# Mutants of a minibinder against Leptospira adenylate kinase

The target was adenylate kinase from Leptospira interrogans serogroup Icterohaemorrhagiae serovar Lai, an enzyme that interconverts ATP and AMP with two molecules of ADP. Its binding site spanned several helices and loops, with nonpolar side chains set among many charged ones.

Target sequence: MKNIIFMGPPGAGKGTQAKILCERLSIPQISTGDILREAVKNQTAMGIEAKRYMDAGDLVPDSVVIGIIKDRIREADCKNGFLLDGFPRTVEQAEALDTLLKNEGKSIDKAINLQVPDAELLKRLLGRAEIEGRADDNEVTIKNRLDNYNKKTLPLLDFYATRKKLSQVNGVGSLEEVTSLIQKELA

The binder was a 94-residue minibinder that met this site with three helices.

Starting binder sequence: MPELMERVAEEYREPAYKFYLRVYAELEAQGITDETELFEKLKARHKGYVKEVSKELEKEYSGLSPEEQKELVNYVFVFLGIYFMEFSSEYGLQ

Co-folded model of the target and the binder:
């Protein structure tokens, strides 16, 4: 069973690698946006509660997101594990997730952090902005975005490192090269 | 009707992202760098955006019954909330 956290800055290729890895391991990729949408669409108890916050323009509380994750990981396709993408993003969220998983007789097996130099991320994100017509996403905005990400992620990386669950993976290279490095860390 | 609502909600993904990015850039240009302040101001702009989208949908889909219009608007509201959360996370604001 492989319960995986996927971490990485914008432009690191996290989404693409998560998709490939989930396919190879036959585990679902659990995106908080997707499970929120499904819970609201299906009018689950947690989905109804989340909708109340969203209708008000408020953030959905961590307790509600955790409740939706709890329901999702109990589904049959998670029996061999799952990959969480987009949650946790803070130490508080990581602590709440650990508590949830412990109560389910589970734990996070590995937190994978894709490492890409900021200069390479800037190059990728500027190229993506040009292709996608995002004129406001310029060099200054992108550098601030990366700086904010780096500040925010540092305590979370420490959280998993002190628990001996963090793997730092070089995210520079071909898709297959990076996938192979990730799979080595999951062995 | 579910197919229409899903299509309309998806059509707002890119316009919503561009809106939040423009607002984010405006706030940075004003010298606002505190993450909590950025988030609160962006959230206020999100609430205004939701109201504008509601008006657009009521006008564009005026051929739907009032009940169907309300259902469509509420469905799109939820997705705009999700797009806002996704943007905020990507930009390190939450």
């Amino acid at each position: 069973m492989k319960n995986i956290i996927f971490m990485g800055p914008p432009g690191a290729g996290k989404g693409t690698q998560a998709k490939i890895l989930c396919e190879r391991l036959s585990i679902p990729q659990i995106s908080t946006g997707d499970i929120l949408r499904e819970a609201v669409k299906n009018q689950t108890a947690m989905g109804i509660e989340a909708k109340r916050y969203m209708d008000a323009g408020d953030l959905v509380p961590d307790s509600v997101v955790i409740g939706i994750i709890k329901d999702r990981i109990r589904e049959a396709d998670c029996k061999n594990g799952f990959l969480l993408d987009g949650f946790p993003r803070t130490v508080e969220q990581a602590e709440a997730l650990d508590t949830l998983l412990k109560n389910e007789g589970k734990s996070i097996d590995k937190a994978i952090n894709l490492q890409v130099p900021d200069a390479e991320l800037l190059k990728r994100l500027l190229g993506r902005a040009e292709i996608e017509g995002r004129a406001d996403d310029n060099e200054v905005t992108i550098k601030n975005r990366l700086d904010n990400y780096n500040k925010k992620t540092l305590p979370l990386l420490d959280f998993y490192a002190t628990r001996k669950k963090l793997s730092q993976v070089n995210g520079v290279g071909s898709l297959e090269e990076v996938t192979s490095l990730i799979q080595k860390e999951l062995a | 009707m579910p197919e229409l609502m899903e299509r309309v909600a998806e059509e707002y993904r890119e316009p919503a992202y561009k809106f939040y990015l423009r607002v984010y850039a405006e706030l940075e240009a004003q010298g606002i760098t505190d993450e909590t302040e950025l988030f609160e101001k962006l959230k206020a702009r999100h609430k205004g955006y939701v109201k504008e989208v509601s008006k657009e949908l009521e006008k564009e889909y005026s051929g739907l019954s009032p009940e169907e219009q309300k259902e469509l608007v509420n469905y799109v509201f939820v997705f705009l909330g999700i797009y806002f959360m996704e943007f905020s996370s990507e930009y390190g604001l939450q």

All complexes were modeled, and the binding outcomes were predicted from those models rather than measured. Each mutant was built on and compared with the parent sequence, meaning the best design up to that point.

## The surfaces around target Leu36 and Asp136

The mutation p.Ile82Val, in binder helix 3, was predicted to be neutral. Isoleucine had rested against target Gly33, Leu36, Arg37 and Met54, whereas valine, one carbon smaller, reached only Gly33 and Arg37. Elsewhere, the backbone of binder Tyr91 gained a hydrogen bond to target Asn148, which may have offset the lost packing. The parent sequence kept Ile82.

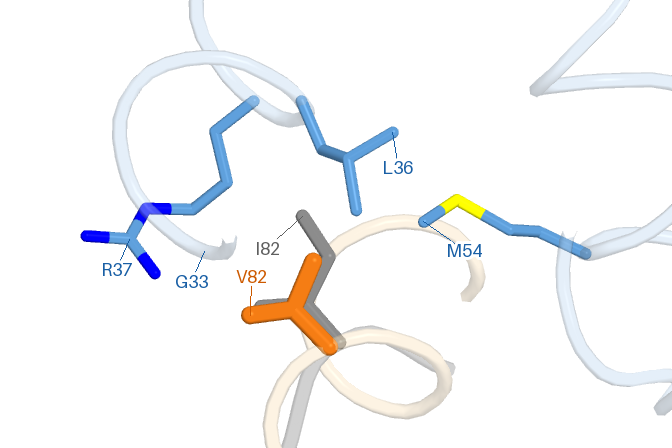
Binder p.Ile82Val, with the old side chain in gray, the new one in orange, and target Gly33, Leu36, Arg37 and Met54 in blue. Throughout, dashed lines are the polar contacts of just the one model drawn; the text goes by what most predictions agree on, which may be fewer bonds.

In helix 1, p.Leu21Asn left predicted affinity about the same. Leucine had lain across target Arg134, Asp136 and Asp137, and asparagine retained only the contact with Asp136. A charged loop probably offered little hydrophobic reward for leucine, which would explain why a polar replacement was tolerated. The mutation was not carried forward.

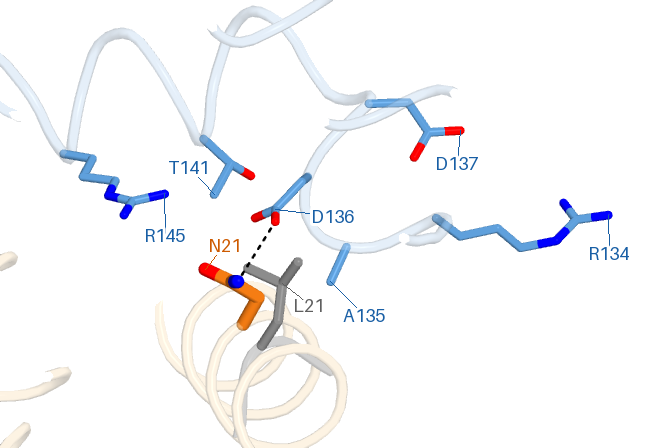
Binder p.Leu21Asn beside target Arg134, Asp136 and Asp137.

## Target Lys152 and the region around Gly57

With p.Glu35Arg in helix 2, the design was predicted to bind worse. The glutamate had formed a salt bridge with target Lys152. The mutant could not be placed reliably on the target, so its contacts were unknown, but reversing the charge plausibly turned an attraction into a repulsion. Binder Glu35 stayed.

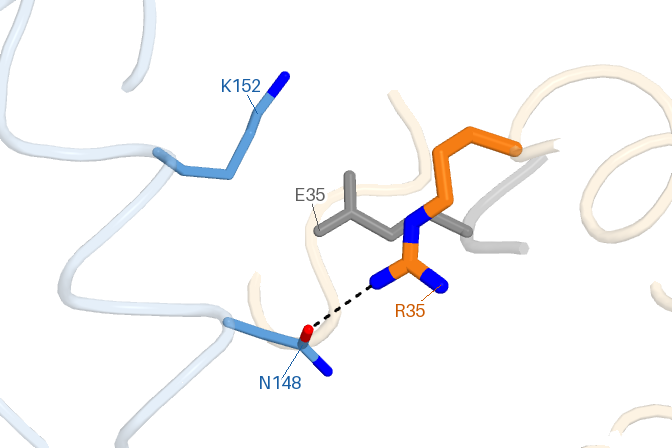
Binder p.Glu35Arg with target Asn148 and Lys152.

Predicted affinity decreased for p.Lys18Gly + p.Lys47Ala. Binder Lys18, in helix 1, had only grazed target Glu132 and Gly133, while binder Lys47, in helix 2, had hydrogen-bonded to the backbone of target Ala56 and leaned on Gly57. The mutant's modeled position was too uncertain to interpret. Glycine may have destabilized its helix, and the alanine side chain could not donate a hydrogen bond, but the two effects were not separated. Both lysines were retained.

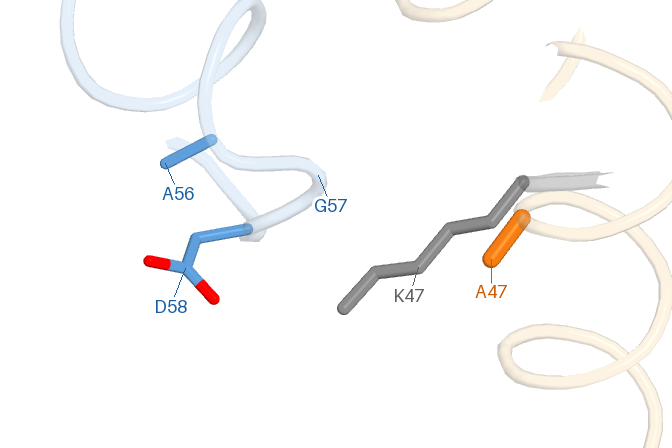
Binder p.Lys47Ala next to target Ala56, Gly57 and Asp58.

## Helix 3, from target Lys51 to Arg89

The substitution p.Met85Arg was predicted to be deleterious. Methionine had made a nonpolar contact with target Leu36, and no dependable binding geometry emerged for the arginine mutant. The cost of pressing a charged group against a hydrophobic surface was a likely cause. The parent sequence kept Met85.

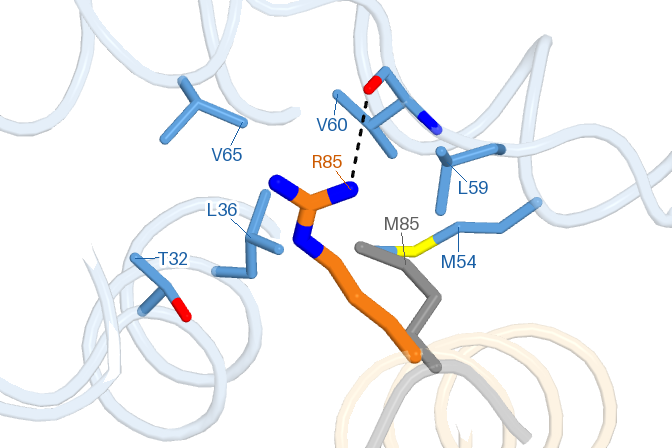
Binder p.Met85Arg among target Thr32, Leu36, Met54 and Leu59.

The double mutant p.Asn74Ser + p.Ser89Gln was predicted to bind better. Binder Asn74 had scarcely reached target Lys51, whereas serine formed a hydrogen bond to it. Binder Ser89 had both packed against and hydrogen-bonded to target Arg89; glutamine preserved the packing, with a hydrogen bond made through its backbone. Either the new polar contact or the longer side chain could have helped, and neither was tested alone. Both mutations entered the parent sequence.

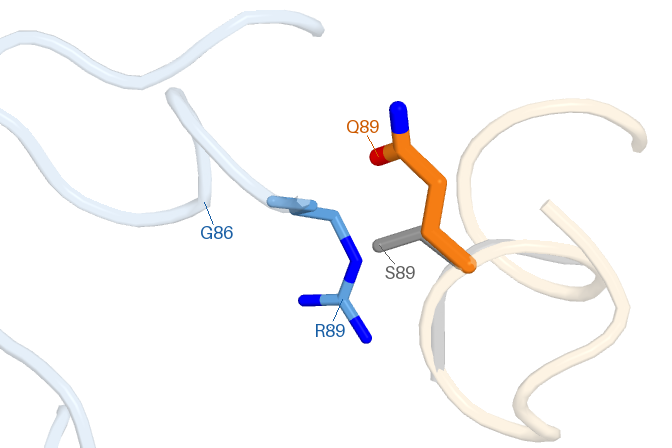
Binder p.Ser89Gln with target Gly86 and Arg89.

## The target's Leu59 loop and Arg37 helix

No appreciable change in predicted affinity followed p.Phe39Trp in helix 2. Both aromatic side chains sat against target Leu59, and the larger indole found no additional partner. Phenylalanine apparently already covered the available nonpolar surface, and it remained in place.

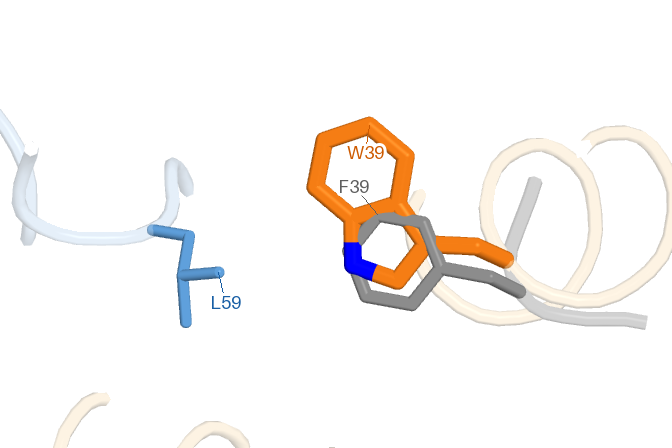
Binder p.Phe39Trp against target Leu59.

The charge reversal p.Arg13Asp, in helix 1, was predicted to be neutral. It removed a positive charge from the neighborhood of target Arg37, but aspartate formed no persistent contact with the target. The original repulsion may have been weak, perhaps because target Arg37 was already paired with binder Glu86. The parent sequence was unchanged.

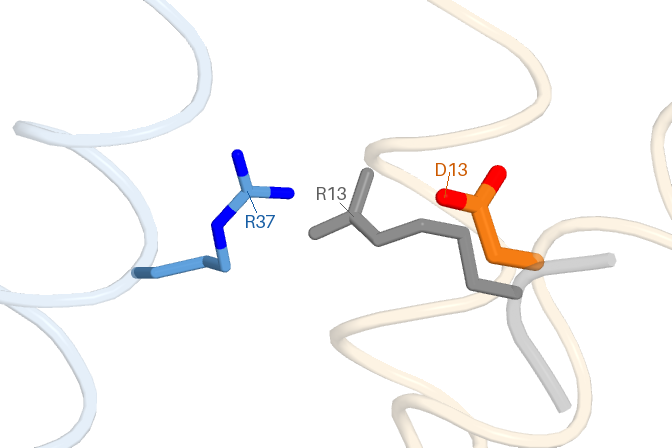
Binder p.Arg13Asp near target Arg37.

Predicted affinity increased with p.Lys43His in helix 2. Lysine's salt bridge with target Asp58 gave way to a hydrogen bond from histidine to the backbone of target Gly57. Binder Ser74 also gained a hydrogen bond to target Asp55, while binder Met85 lost contact with target Leu59. A compact ring may have suited this loop better than a flexible lysine, since exposed salt bridges often contribute little. His43 was carried forward.

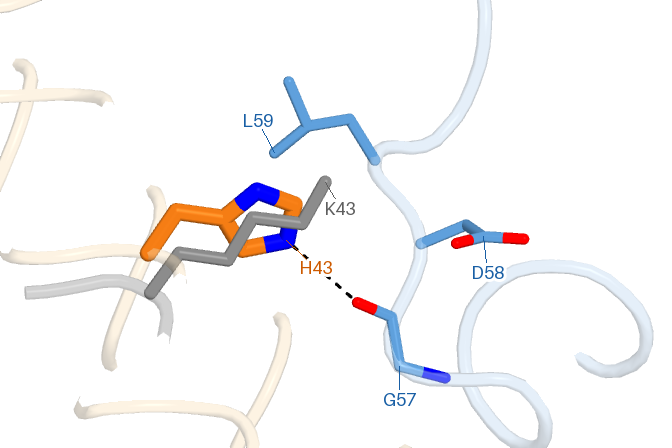
Binder p.Lys43His alongside target Gly57, Asp58 and Leu59.

The helix 3 mutant p.Tyr75Phe was predicted to bind about as well as the parent sequence. Tyrosine had only brushed target Lys41, and phenylalanine settled more fully against it. The hydroxyl therefore seemed dispensable, although the closer contact brought no evident advantage. Binder Tyr75 was retained.

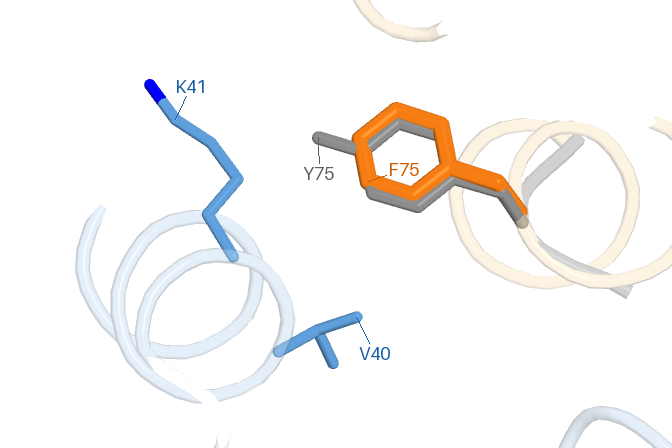
Binder p.Tyr75Phe with target Val40 and Lys41.

## The basic patch around target Arg145

Near the end of helix 3, p.Tyr91Phe was predicted to be neutral. Removing the hydroxyl eliminated hydrogen bonds to target Asp137 and Arg145, but the ring still lay against Arg145, and the residue's backbone bonded to target Asn148. The lost bonds may have done little more than repay the cost of stripping water from the hydroxyl. The binder kept Tyr91.

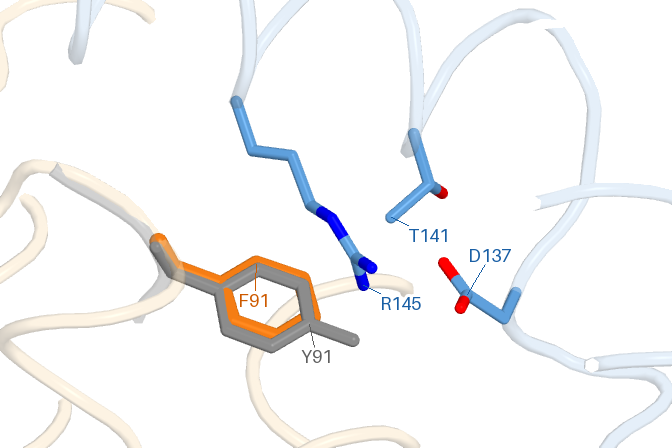
Binder p.Tyr91Phe among target Asp137, Thr141 and Arg145.

The combination p.Phe84Ile + p.Glu90Lys was predicted to bind worse. Binder Phe84 had packed against target Leu59, whereas isoleucine held no lasting contact. At binder position 90, lysine still touched target Arg145 but replaced a salt bridge with neighboring positive charges. Also lost were the salt bridge from binder Glu14 to target Arg134 and the packing of binder Leu21 and Met85 against target Asp137 and Thr32, respectively. This mutant alone could not apportion the effect, and neither mutation was kept.

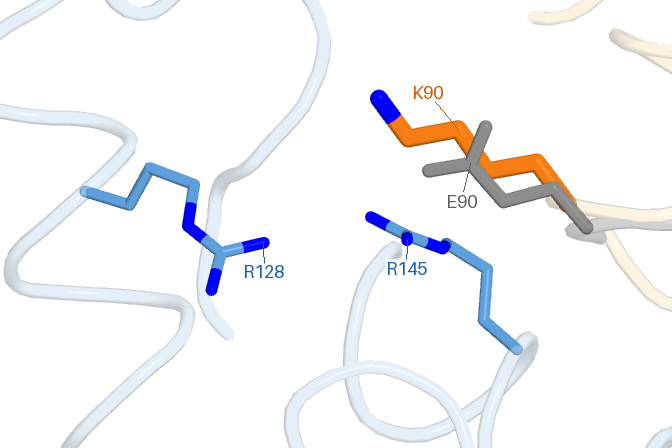
Binder p.Glu90Lys in the double mutant, with target Arg128 and Arg145.

On its own, p.Glu90Lys also decreased predicted affinity. Lysine remained against target Arg145 and made a backbone hydrogen bond to it, but the salt bridge was gone and the new charge lay near target Arg134. Binder Glu14 and Leu21 lost the same contacts as before, and binder Glu28 lost a hydrogen bond to target Thr141. The reversal was thus sufficient for a penalty, probably because this arginine-rich patch favored an acid. Binder Glu90 stayed, and the separate effect of p.Phe84Ile remained unknown.

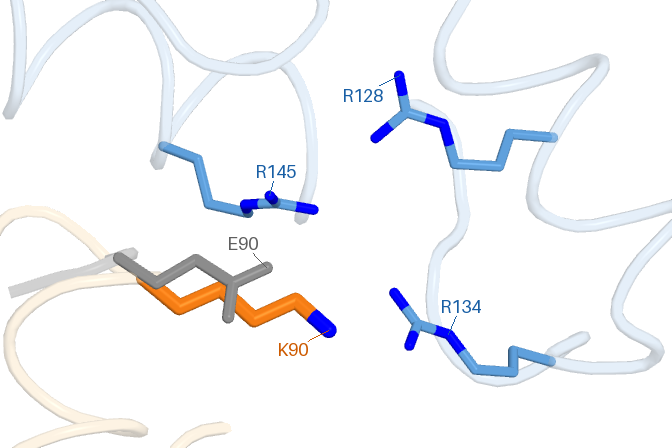
Binder p.Glu90Lys alone, with target Arg128, Arg134 and Arg145.

## The target helix bearing Met54 and Asp55

In helix 3, p.Val78Ala was predicted to be beneficial. Valine had contacted target Val40, Lys51 and Met54, and alanine kept Val40 and Met54. New packing appeared between binder Glu6 and target Lys41, and between binder Phe79 and target Val40. The smaller side chain may have let its neighbors approach the target, and alanine's greater helix propensity could also have contributed. Ala78 joined the parent sequence.

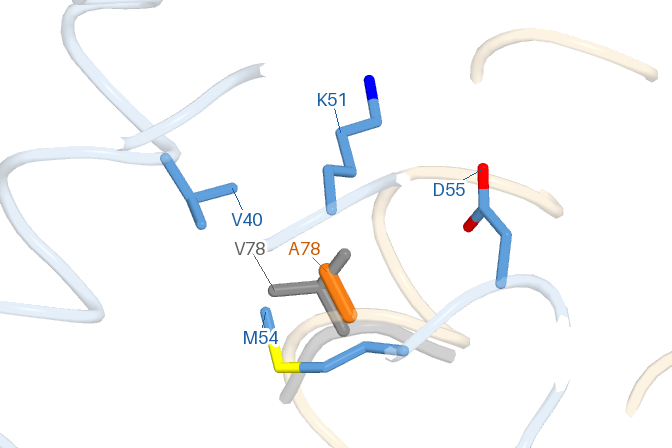
Binder p.Val78Ala facing target Val40, Lys51, Met54 and Asp55.

At the adjacent position, p.Phe77Asn produced a large increase in predicted affinity. Phenylalanine had pressed a nonpolar ring against target Asp55, whereas asparagine maintained contact and added a hydrogen bond. An amide donor was probably a much better partner for a carboxylate partly shielded from water.

The changes extended across the interface. Binder Tyr24 gained a hydrogen bond to target Asn144, and binder His43 and His46 came to rest on target Leu59 and Gly57, respectively, although the backbone of binder Tyr91 lost its bond to target Asn148. Removing the bulky ring may thus have improved the overall fit as well. Asn77 was carried forward.

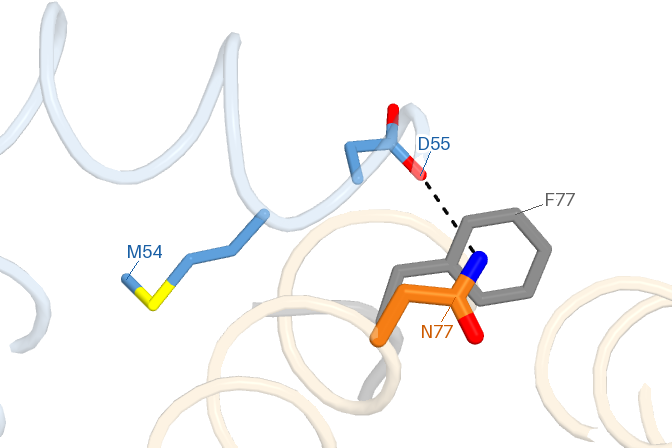
Binder p.Phe77Asn beside target Met54 and Asp55.

## The target loops at Asp136 and Asp58

For p.Arg22Val in helix 1, predicted affinity was essentially unchanged. Both side chains made only glancing contact with target Asp136, suggesting a peripheral position. Target Arg134 exchanged one salt-bridge partner for another, leaving binder Glu14 for binder Glu90. The parent sequence retained Arg22.

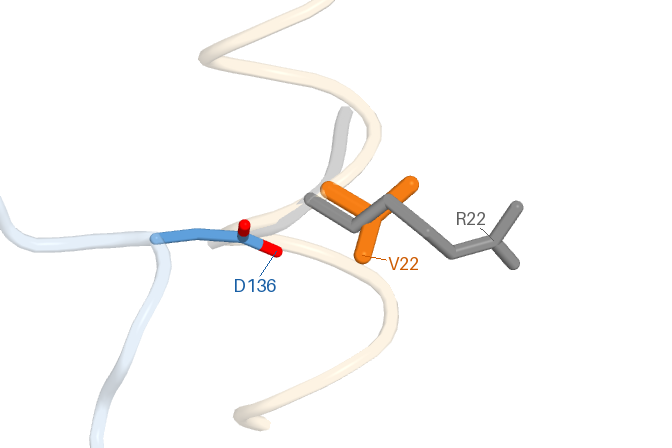
Binder p.Arg22Val near target Asp136.

The pair p.Arg22Lys + p.His43Asp was predicted to be deleterious. Binder Lys22 skimmed target Asp136 just as arginine had. Binder Asp43 hardly reached target Gly57, giving up histidine's hydrogen bond there and its packing against target Leu59. Binder Lys47 picked up a bond to the backbone of target Gly57, but binder Glu6, Tyr24 and Ile82 lost their respective interactions with target Lys41, Asn144 and Gly33.

Because binder position 22 had tolerated valine, p.His43Asp was the likelier cause, perhaps aggravated by repulsion from target Asp58, though it was not tested alone. Neither mutation was adopted.

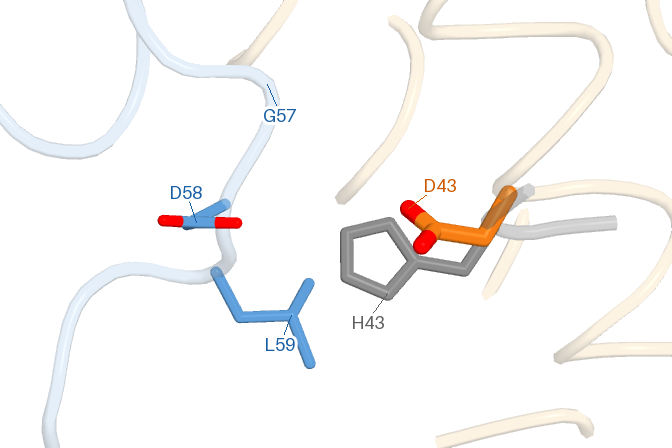
Binder p.His43Asp with target Gly57, Asp58 and Leu59.

## The interface as a whole

The best design carried p.Lys43His + p.Asn74Ser + p.Phe77Asn + p.Val78Ala + p.Ser89Gln. It was predicted to bind far better than the starting sequence, and its interface was modeled with confidence.

Final binder sequence: MPELMERVAEEYREPAYKFYLRVYAELEAQGITDETELFEKLHARHKGYVKEVSKELEKEYSGLSPEEQKELVSYVNAFLGIYFMEFSQEYGLQ

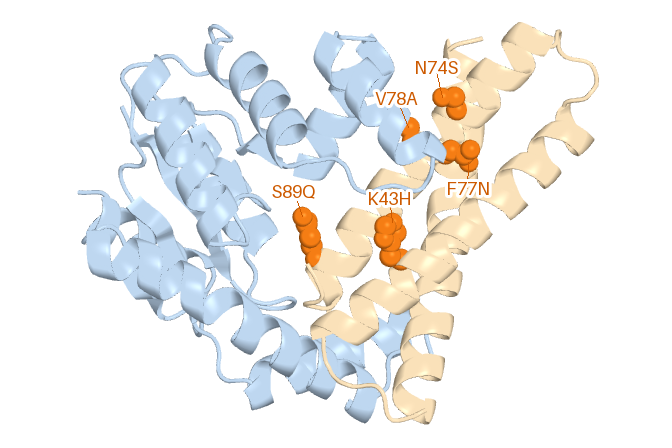
The whole final complex, with the target in pale blue, the binder in pale orange, and side chains that differed from the start as orange spheres.

The predictions favored an interface carried mainly by binder helix 3, with compact side chains at one end. Binder Asn77 and Ser74 supplied hydrogen bonds to target Asp55, and a small Ala78 fitted against target Val40 and Met54. Binder Phe79, Ile82, Phe84 and Met85 provided the nonpolar middle. Farther along, binder Glu86 paired with target Arg37, Glu90 paired with target Arg128 and Arg145, and Gln89 bonded to target Arg89 and the backbone of target Gly86. The evidence supported binder Ser74 and Gln89 only as a pair.

On helix 2, the models preferred histidine over lysine at position 43, facing the target's Gly57 loop, and glutamate over arginine at position 35, near target Lys152. Binder positions 13, 21, 22, 39, 75, 82 and 91 each accepted the single substitution tried without a predicted gain.

The predictions argued against positive charge at binder positions 35, 85 and 90, and against a bulky nonpolar ring opposite target Asp55. Less directly, they disfavored an acid at binder position 43 and the joint removal of binder Lys18 and Lys47.